# Designing a minibinder against a Pichia TMEM205-like protein

Our target was the TMEM205-like domain-containing protein from Pichia.

Target sequence: MSFLLPIHILTYGYTFGSTTFHSFVASIKGLEVLPRRQFGEFQGAVLPIQIITQSLAPVVIGATAPYTIPGVGLGLLLASSAGGAINWAWFTPLCNKLKDERWKLVDARFGGDNEKAVASGELKAIDKEFGKWHGMSMAANLVSILTITAYGFVLSGKLRVVP

Starting binder sequence: SLAAKAMALFMLIAIDLHLEQQIYDVEADIEEEEDAGGGDDDDEYYKELKEKLPFLKELQKKVRAKAAALAVEIEEEEEEEEEQ

Structure prediction before any mutation:
Amino acid sequence: MSFLLPIHILTYGYTFGSTTFHSFVASIKGLEVLPRRQFGEFQGAVLPIQIITQSLAPVVIGATAPYTIPGVGLGLLLASSAGGAINWAWFTPLCNKLKDERWKLVDARFGGDNEKAVASGELKAIDKEFGKWHGMSMAANLVSILTITAYGFVLSGKLRVVP
Amino acid sequence: SLAAKAMALFMLIAIDLHLEQQIYDVEADIEEEEDAGGGDDDDEYYKELKEKLPFLKELQKKVRAKAAALAVEIEEEEEEEEEQ
Repeated sequence: MSFLLPIHILTYGYTFGSTTFHSFVASIKGLEVLPRRQFGEFQGAVLPIQIITQSLAPVVIGATAPYTIPGVGLGLLLASSAGGAINWAWFTPLCNKLKDERWKLVDARFGGDNEKAVASGELKAIDKEFGKWHGMSMAANLVSILTITAYGFVLSGKLRVVP
Repeated sequence: SLAAKAMALFMLIAIDLHLEQQIYDVEADIEEEEDAGGGDDDDEYYKELKEKLPFLKELQKKVRAKAAALAVEIEEEEEEEEEQ
């Protein structure tokens, strides 16, 4: 029982800390300081790591609990994992495909000149479709983060502070 | 309960940060269209973005107001518990 607790706590801490930092600090600051294309490349490199974490870590958290997880806690872990898995299997691949098609069009037809490509109107359909799936991806990410945050309160309720 | 209110406050903060990211995305797309000479009546994508932005900002304002009100409730309850 007690040998599981360090693994449980560290897995939860990494999952909560890495996903909230990337989603709310790195992503927001990246939007502020990086050009659009470079921001997309950064997210293409880092976001898969977060999505894999969101999909798999709740399983490890559940398997390493040194206490009986209440039904609501199991539901929170399942919902958190499902948010990551839906992104991993569906929403993020579509976003990446649309992003790649967009920049290939900019490079092939406009010599890499994004402003000229946007002015042509040829990017509008791709950008609209990307916005749709990106919105769904962000919603799935939010569900995962909210449910893992709520699990932290379940975890807190199972821990006893001894003076 | 105080724990339930603390959880709700964390949730509102997360939703606020999520909305901020959406607002930045929409503002960046609007700026890109405007820099490229877009933003006329024929640009349906641009019009959708311009309609979406005030909706997101109003929603964020409401989330922030509710978070602020909840923070006050939490502080008041902590003071009452300390007095008991």

All structures and binding outcomes here were computed, and none was measured experimentally.

## Trial 1: Ala36→Ser

We began with Ala36→Ser in the binder's first helix, and the predicted consequence for complex formation was a loss. Alanine had rested against the target's Val118 and Ala119. Serine kept those contacts and added a hydrogen bond to the backbone of target Glu115. Elsewhere, though, binder Tyr24 lost its contact with target Ile28 and its hydrogen bond to target Glu32. Perhaps accommodating a hydroxyl beside this nonpolar patch shifted the helix. We kept the starting design as the parent sequence.

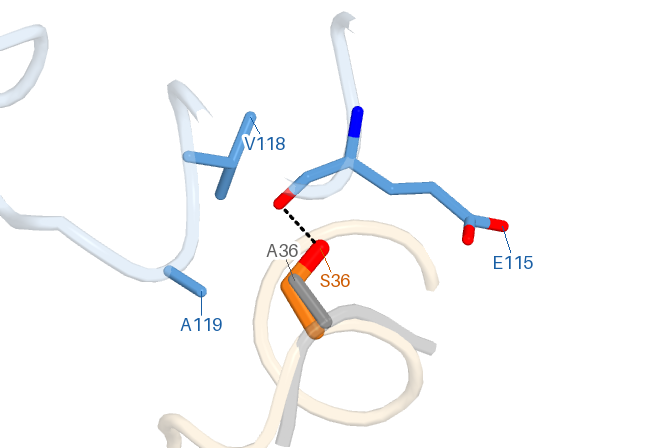
Ala36→Ser beside target Glu115, Val118 and Ala119, with the old side chain gray, the new one orange and target residues blue. The close-ups each come from a single predicted structure, whose polar contacts are dashed; only those that persist from model to model count as bonds in the text.

## Trial 2: Glu32→Tyr

Next came the binder's Glu32→Tyr, which greatly weakened predicted affinity. This first-helix glutamate had formed salt bridges with target Arg36 and Arg102, hydrogen-bonded to Asn114 and touched Val118. With tyrosine, the binder could not be placed reliably, so we had no new contacts to inspect. A bulky, neutral ring probably could not replace a carboxylate held by arginines. Glutamate stayed.

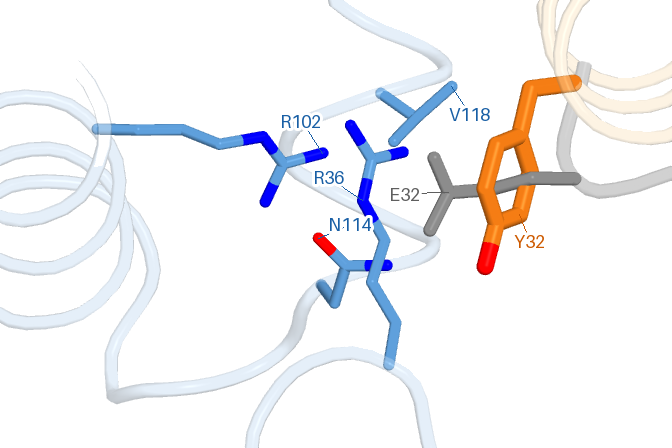
Binder Glu32→Tyr with target Arg36, Arg102, Asn114 and Val118.

## Trial 3: Met7→Tyr and Glu48→Gln

Together, Met7→Tyr and Glu48→Gln seemed to diminish modelled affinity. In the first helix, Tyr7 retained methionine's contacts with target Ala150 and Phe153, reached Thr149 and hydrogen-bonded to the backbone of Leu146. In the second helix, neutral Gln48 gave up the salt bridge to target Lys128 and only grazed it. Nonpolar contacts also shifted along the first helix. We could not assign the loss to either substitution, and both were dropped.

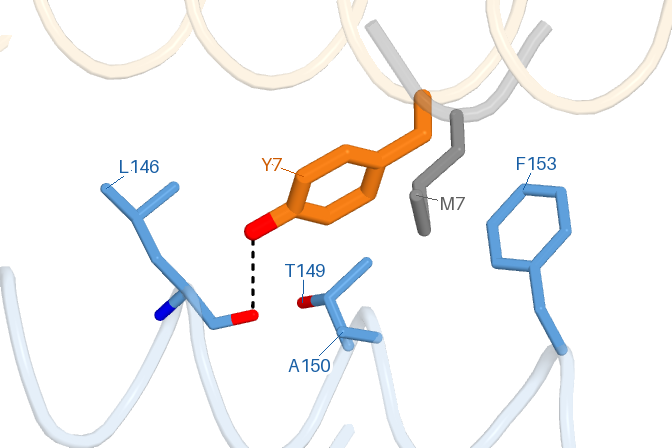
Met7→Tyr with target Leu146, Thr149, Ala150 and Phe153.

## Trial 4: Ala14→Leu

After Ala14→Leu, predicted binding moved upward relative to the parent sequence. The small alanine in the first helix had touched target Phe24, whereas leucine reached Leu146 and Thr149. Binder Gln21 also gained contact with target Ile28, and binder Phe10 replaced Ala6 against target Phe153. The larger hydrophobic side chain plausibly filled space that alanine had left empty. We carried Leu14 forward.

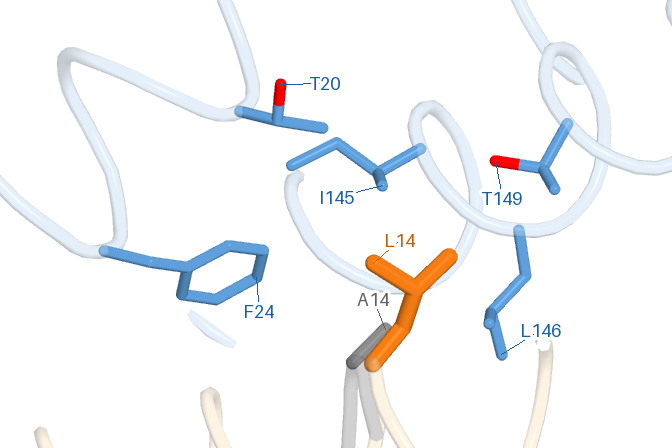
Ala14→Leu among target Thr20, Phe24, Ile145, Leu146 and Thr149.

## Trial 5: Gln21→Val

In silico, Gln21→Val raised the expected affinity for the target. About two turns along from Leu14, glutamine had lain against target Ile28 and Met138. Valine held on to both and added Phe24. All these partners were hydrophobic, so a compact nonpolar side chain likely suited them better than an amide, which is costly to bury without hydrogen bonds. Val21 joined Leu14 in the parent sequence.

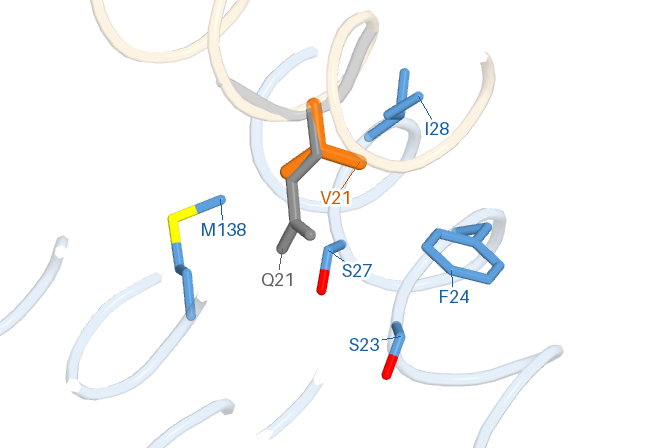
Gln21→Val among target Ser23, Phe24, Ser27, Ile28 and Met138.

## Trial 6: Val21→Ile and Asp35→Arg

For Val21→Ile with Asp35→Arg, both in the first helix, the computed result was a loss in binding. Isoleucine still met target Phe24 and Ile28 but no longer Met138. Arginine formed a salt bridge with target Glu115, which aspartate had hardly reached. The extra carbon at position 21 may have spoiled a close fit, although the paired substitutions left the cause open. Even with a new salt bridge, the pair did not displace the parent sequence.

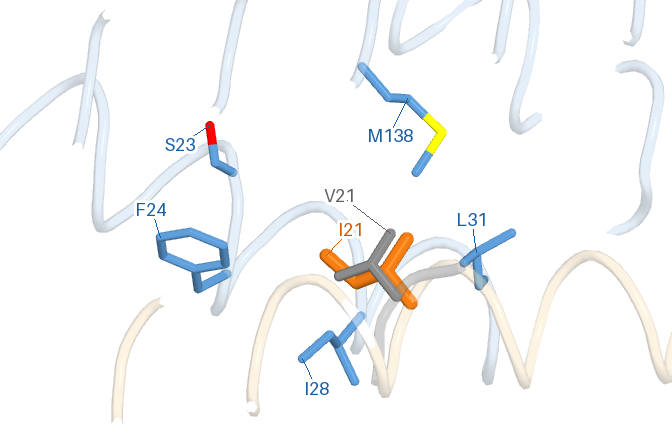
Val21→Ile among target Ser23, Phe24, Ile28, Leu31 and Met138.

## Trial 7: Met11→Leu

As for Met11→Leu, it left predicted affinity about as it was. From the first helix, methionine had covered target Leu146, Thr149 and Ala150, and leucine missed only Ala150. A similarly sized aliphatic side chain apparently did much the same job. With no clear gain, we retained Met11.

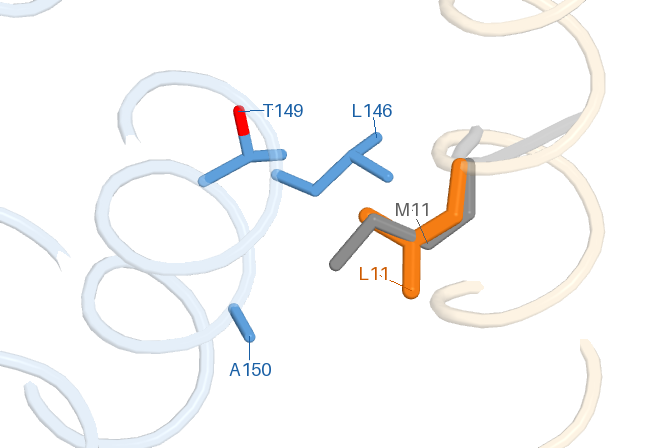
Met11→Leu with target Leu146, Thr149 and Ala150.

## Trial 8: Leu17→Met

The opposite exchange further along the helix, Leu17→Met, seemed to leave computed affinity intact. Both side chains leaned on target Phe24, suggesting that its ring accepted either a branched or an unbranched hydrophobic partner. The parent sequence kept Leu17.

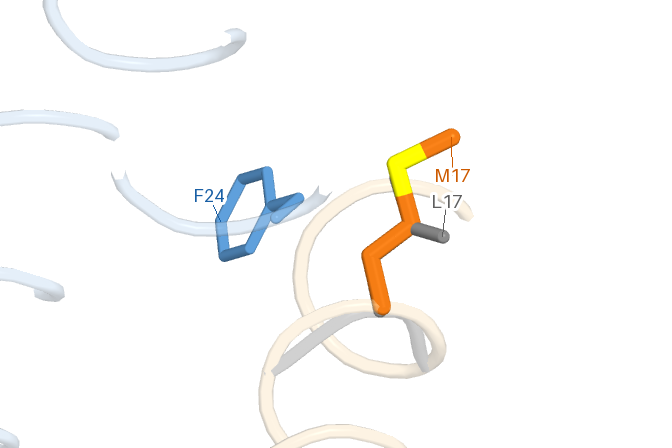
Leu17→Met beside target Phe24.

## Trial 9: Met11→Phe and Tyr45→Glu

With Met11→Phe and Tyr45→Glu, modelled binding moved sharply downward. Met11 had contacted target Leu146, Thr149 and Ala150, while Tyr45, in the binder's second helix, had lain along target Lys124, Asp127 and Lys128. No dependable arrangement of the new complex emerged. A rigid ring might have crowded position 11, or glutamate might have been repelled by target Asp127, but we could not separate these possibilities. Neither substitution went forward.

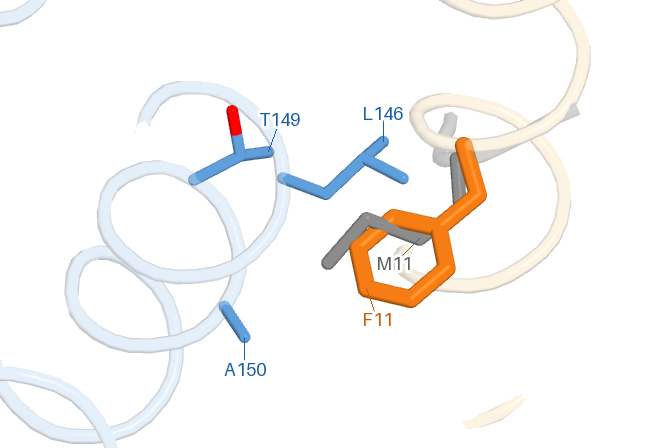
Met11→Phe with target Leu146, Thr149 and Ala150.

## Trial 10: Ala3→His

Ala3→His, near the binder's amino terminus, was not predicted to alter affinity appreciably. Alanine and histidine each only brushed target Phe153, so the position probably contributed little. Farther away, binder Glu32 fitted less closely against target Arg36, without evident cost. We stayed with alanine.

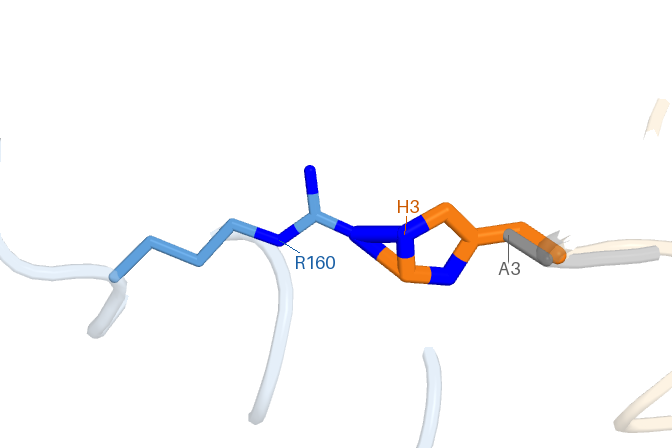
Ala3→His with target Arg160.

## Trial 11: Tyr45→Trp

Then came Tyr45→Trp, which made no real difference to predicted complex formation. Like tyrosine, tryptophan lay along target Lys124, Asp127 and Lys128. Either ring could presumably rest on the hydrocarbon stems of the lysines, and the larger one found no new partner. Tyr45 remained.

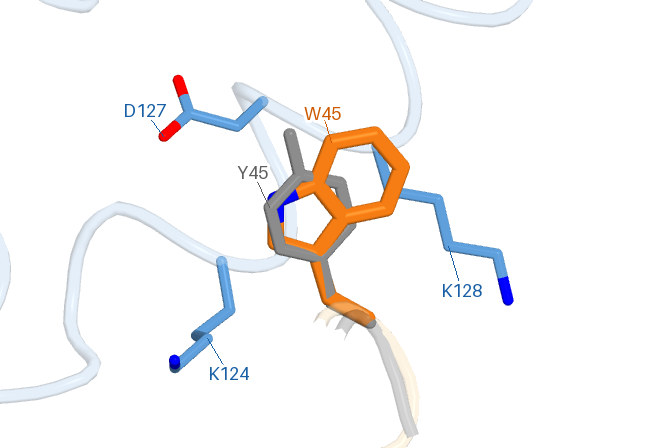
Tyr45→Trp with target Lys124, Asp127 and Lys128.

## Trial 12: Glu48→Asp

A turn along the second helix, Glu48→Asp left the expected affinity essentially unchanged. The shorter aspartate lost glutamate's snug contact with target Lys128 but preserved the salt bridge, and binder Glu44 now paired with that lysine too. Charge may have mattered more here than length. We kept Glu48.

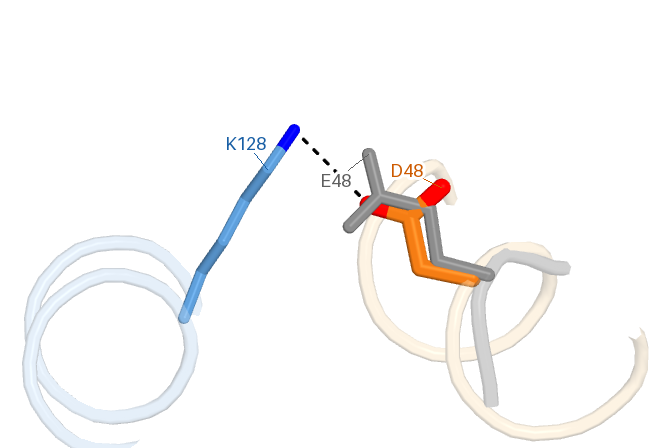
Glu48→Asp beside target Lys128.

## Trial 13: Tyr24→Lys and Tyr45→Asp

The combination of Tyr24→Lys and Tyr45→Asp appeared to preserve modelled affinity. In the first helix, Tyr24 had touched target Leu31 and Glu32; lysine touched Ile28 and formed a salt bridge with that glutamate. Asp45 traded the aromatic ring's broad contact for a salt bridge with target Lys128. Gains and losses may have cancelled, or each substitution may have been neutral. The parent sequence stood.

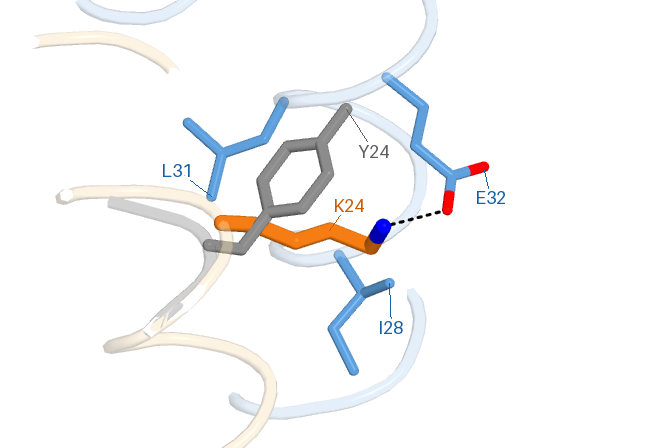
Tyr24→Lys with target Ile28, Leu31 and Glu32.

## Trial 14: Ala3→Met

After Ala3→Met, computed binding moved neither clearly up nor down. Methionine was long enough to settle against target Phe153, which alanine had scarcely met. An extra contact at this edge of the interface was apparently worth little, and we again retained Ala3.

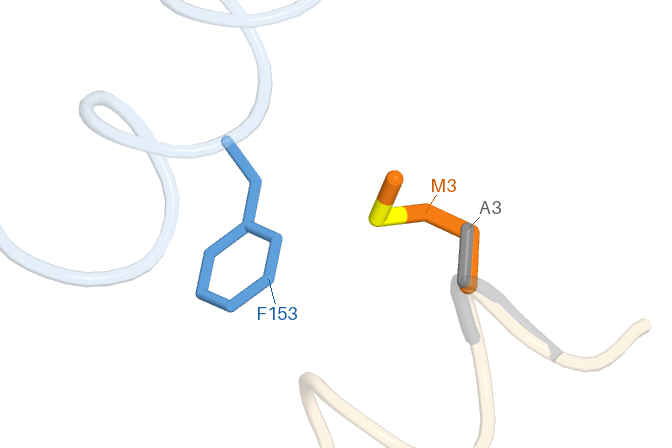
Ala3→Met beside target Phe153.

## Trial 15: Phe10→Thr and Tyr24→Arg

In silico, Phe10→Thr with Tyr24→Arg raised predicted affinity. In the first helix, Phe10 had contacted target Phe16 and Thr149, while the smaller threonine met Phe153. Arg24 exchanged tyrosine's contacts with target Leu31 and Glu32 for contact with Ile28 and a salt bridge to Glu32. Binder Ala28 now covered target Leu31.

Arginine plausibly suited this site by offering both a nonpolar stem and a positive tip. Yet lysine had made similar contacts, alongside Tyr45→Asp, without a net gain, so we could not credit the salt bridge alone. Both substitutions entered the parent sequence.

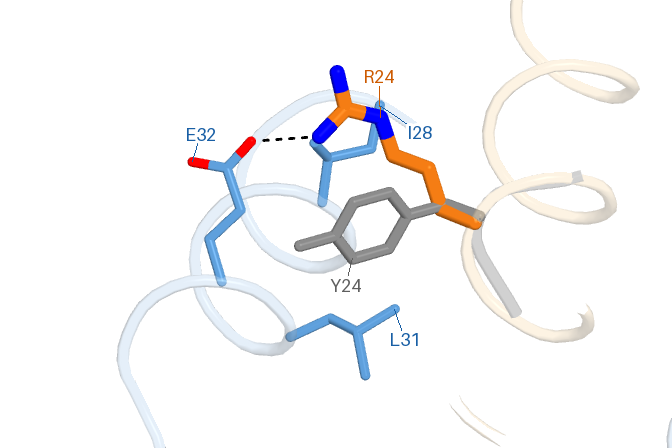
Tyr24→Arg with target Ile28, Leu31 and Glu32.

## Trial 16: Lys66→Glu

For Lys66→Glu, the prediction was no meaningful difference in complex formation. Neither residue made a lasting contact with the target from this part of the second helix, which probably explained why reversing the charge mattered so little. Lys66 stayed.

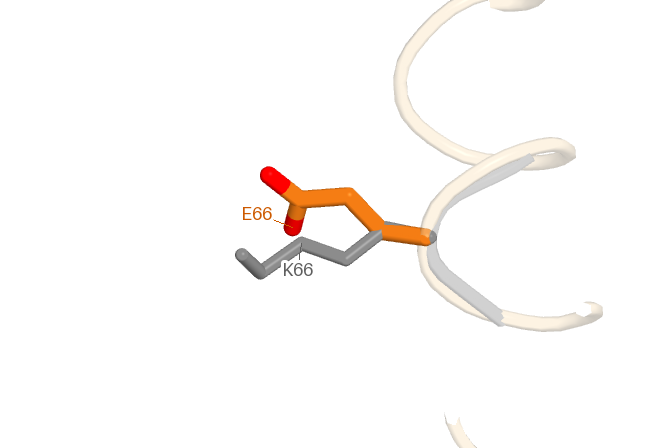
Lys66→Glu, with no target residue near enough to be drawn.

## The resulting design

The best design came from trial 15 and carried Phe10→Thr, Ala14→Leu, Gln21→Val and Tyr24→Arg. Its predicted binding was far better than that of the starting design, and its interface was modelled with confidence.

Final binder sequence: SLAAKAMALTMLILIDLHLEVQIRDVEADIEEEEDAGGGDDDDEYYKELKEKLPFLKELQKKVRAKAAALAVEIEEEEEEEEEQ

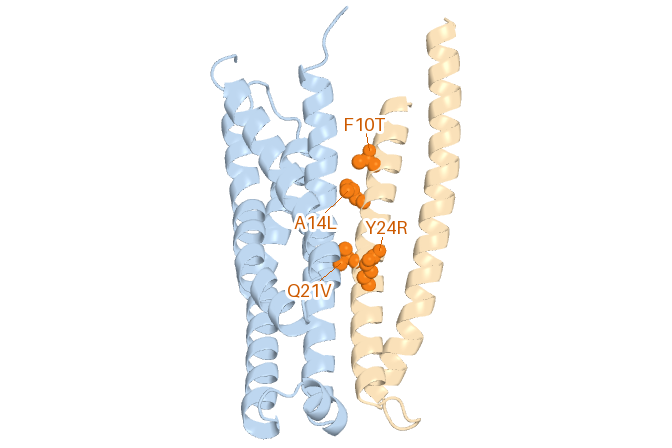
The whole final complex, with the target pale blue, the binder pale orange and the side chains that differ from the start as orange spheres.

## What this target wanted from a binder

So what did we learn? First, the predictions favored a largely aliphatic face on the binder's first helix. Leu14 met target Phe24, Ile145, Leu146 and Thr149, and Val21 met target Phe24, Ile28 and Met138; each helped as a single substitution. Binder Met7, Met11 and Leu17 extended this face, with leucine or methionine acceptable at 11 and 17.

Second, they favored complementary charges beyond that face, notably binder Glu32 against target Arg36 and Arg102. Arg24 faced the target's own Glu32, although its benefit was seen only together with Thr10. Near target Lys124 and Lys128, either acid served at binder position 48, and either tyrosine or tryptophan at 45.

Finally, the predictions argued against tyrosine at binder position 32 and serine at 36. They also disfavored Tyr7 with Gln48, Ile21 with Arg35, and especially Phe11 with Glu45, though only as pairs. A new hydrogen bond or salt bridge did not ensure better predicted binding, and the gains we could trace to single substitutions came from fitting nonpolar side chains to the target's hydrophobic surface.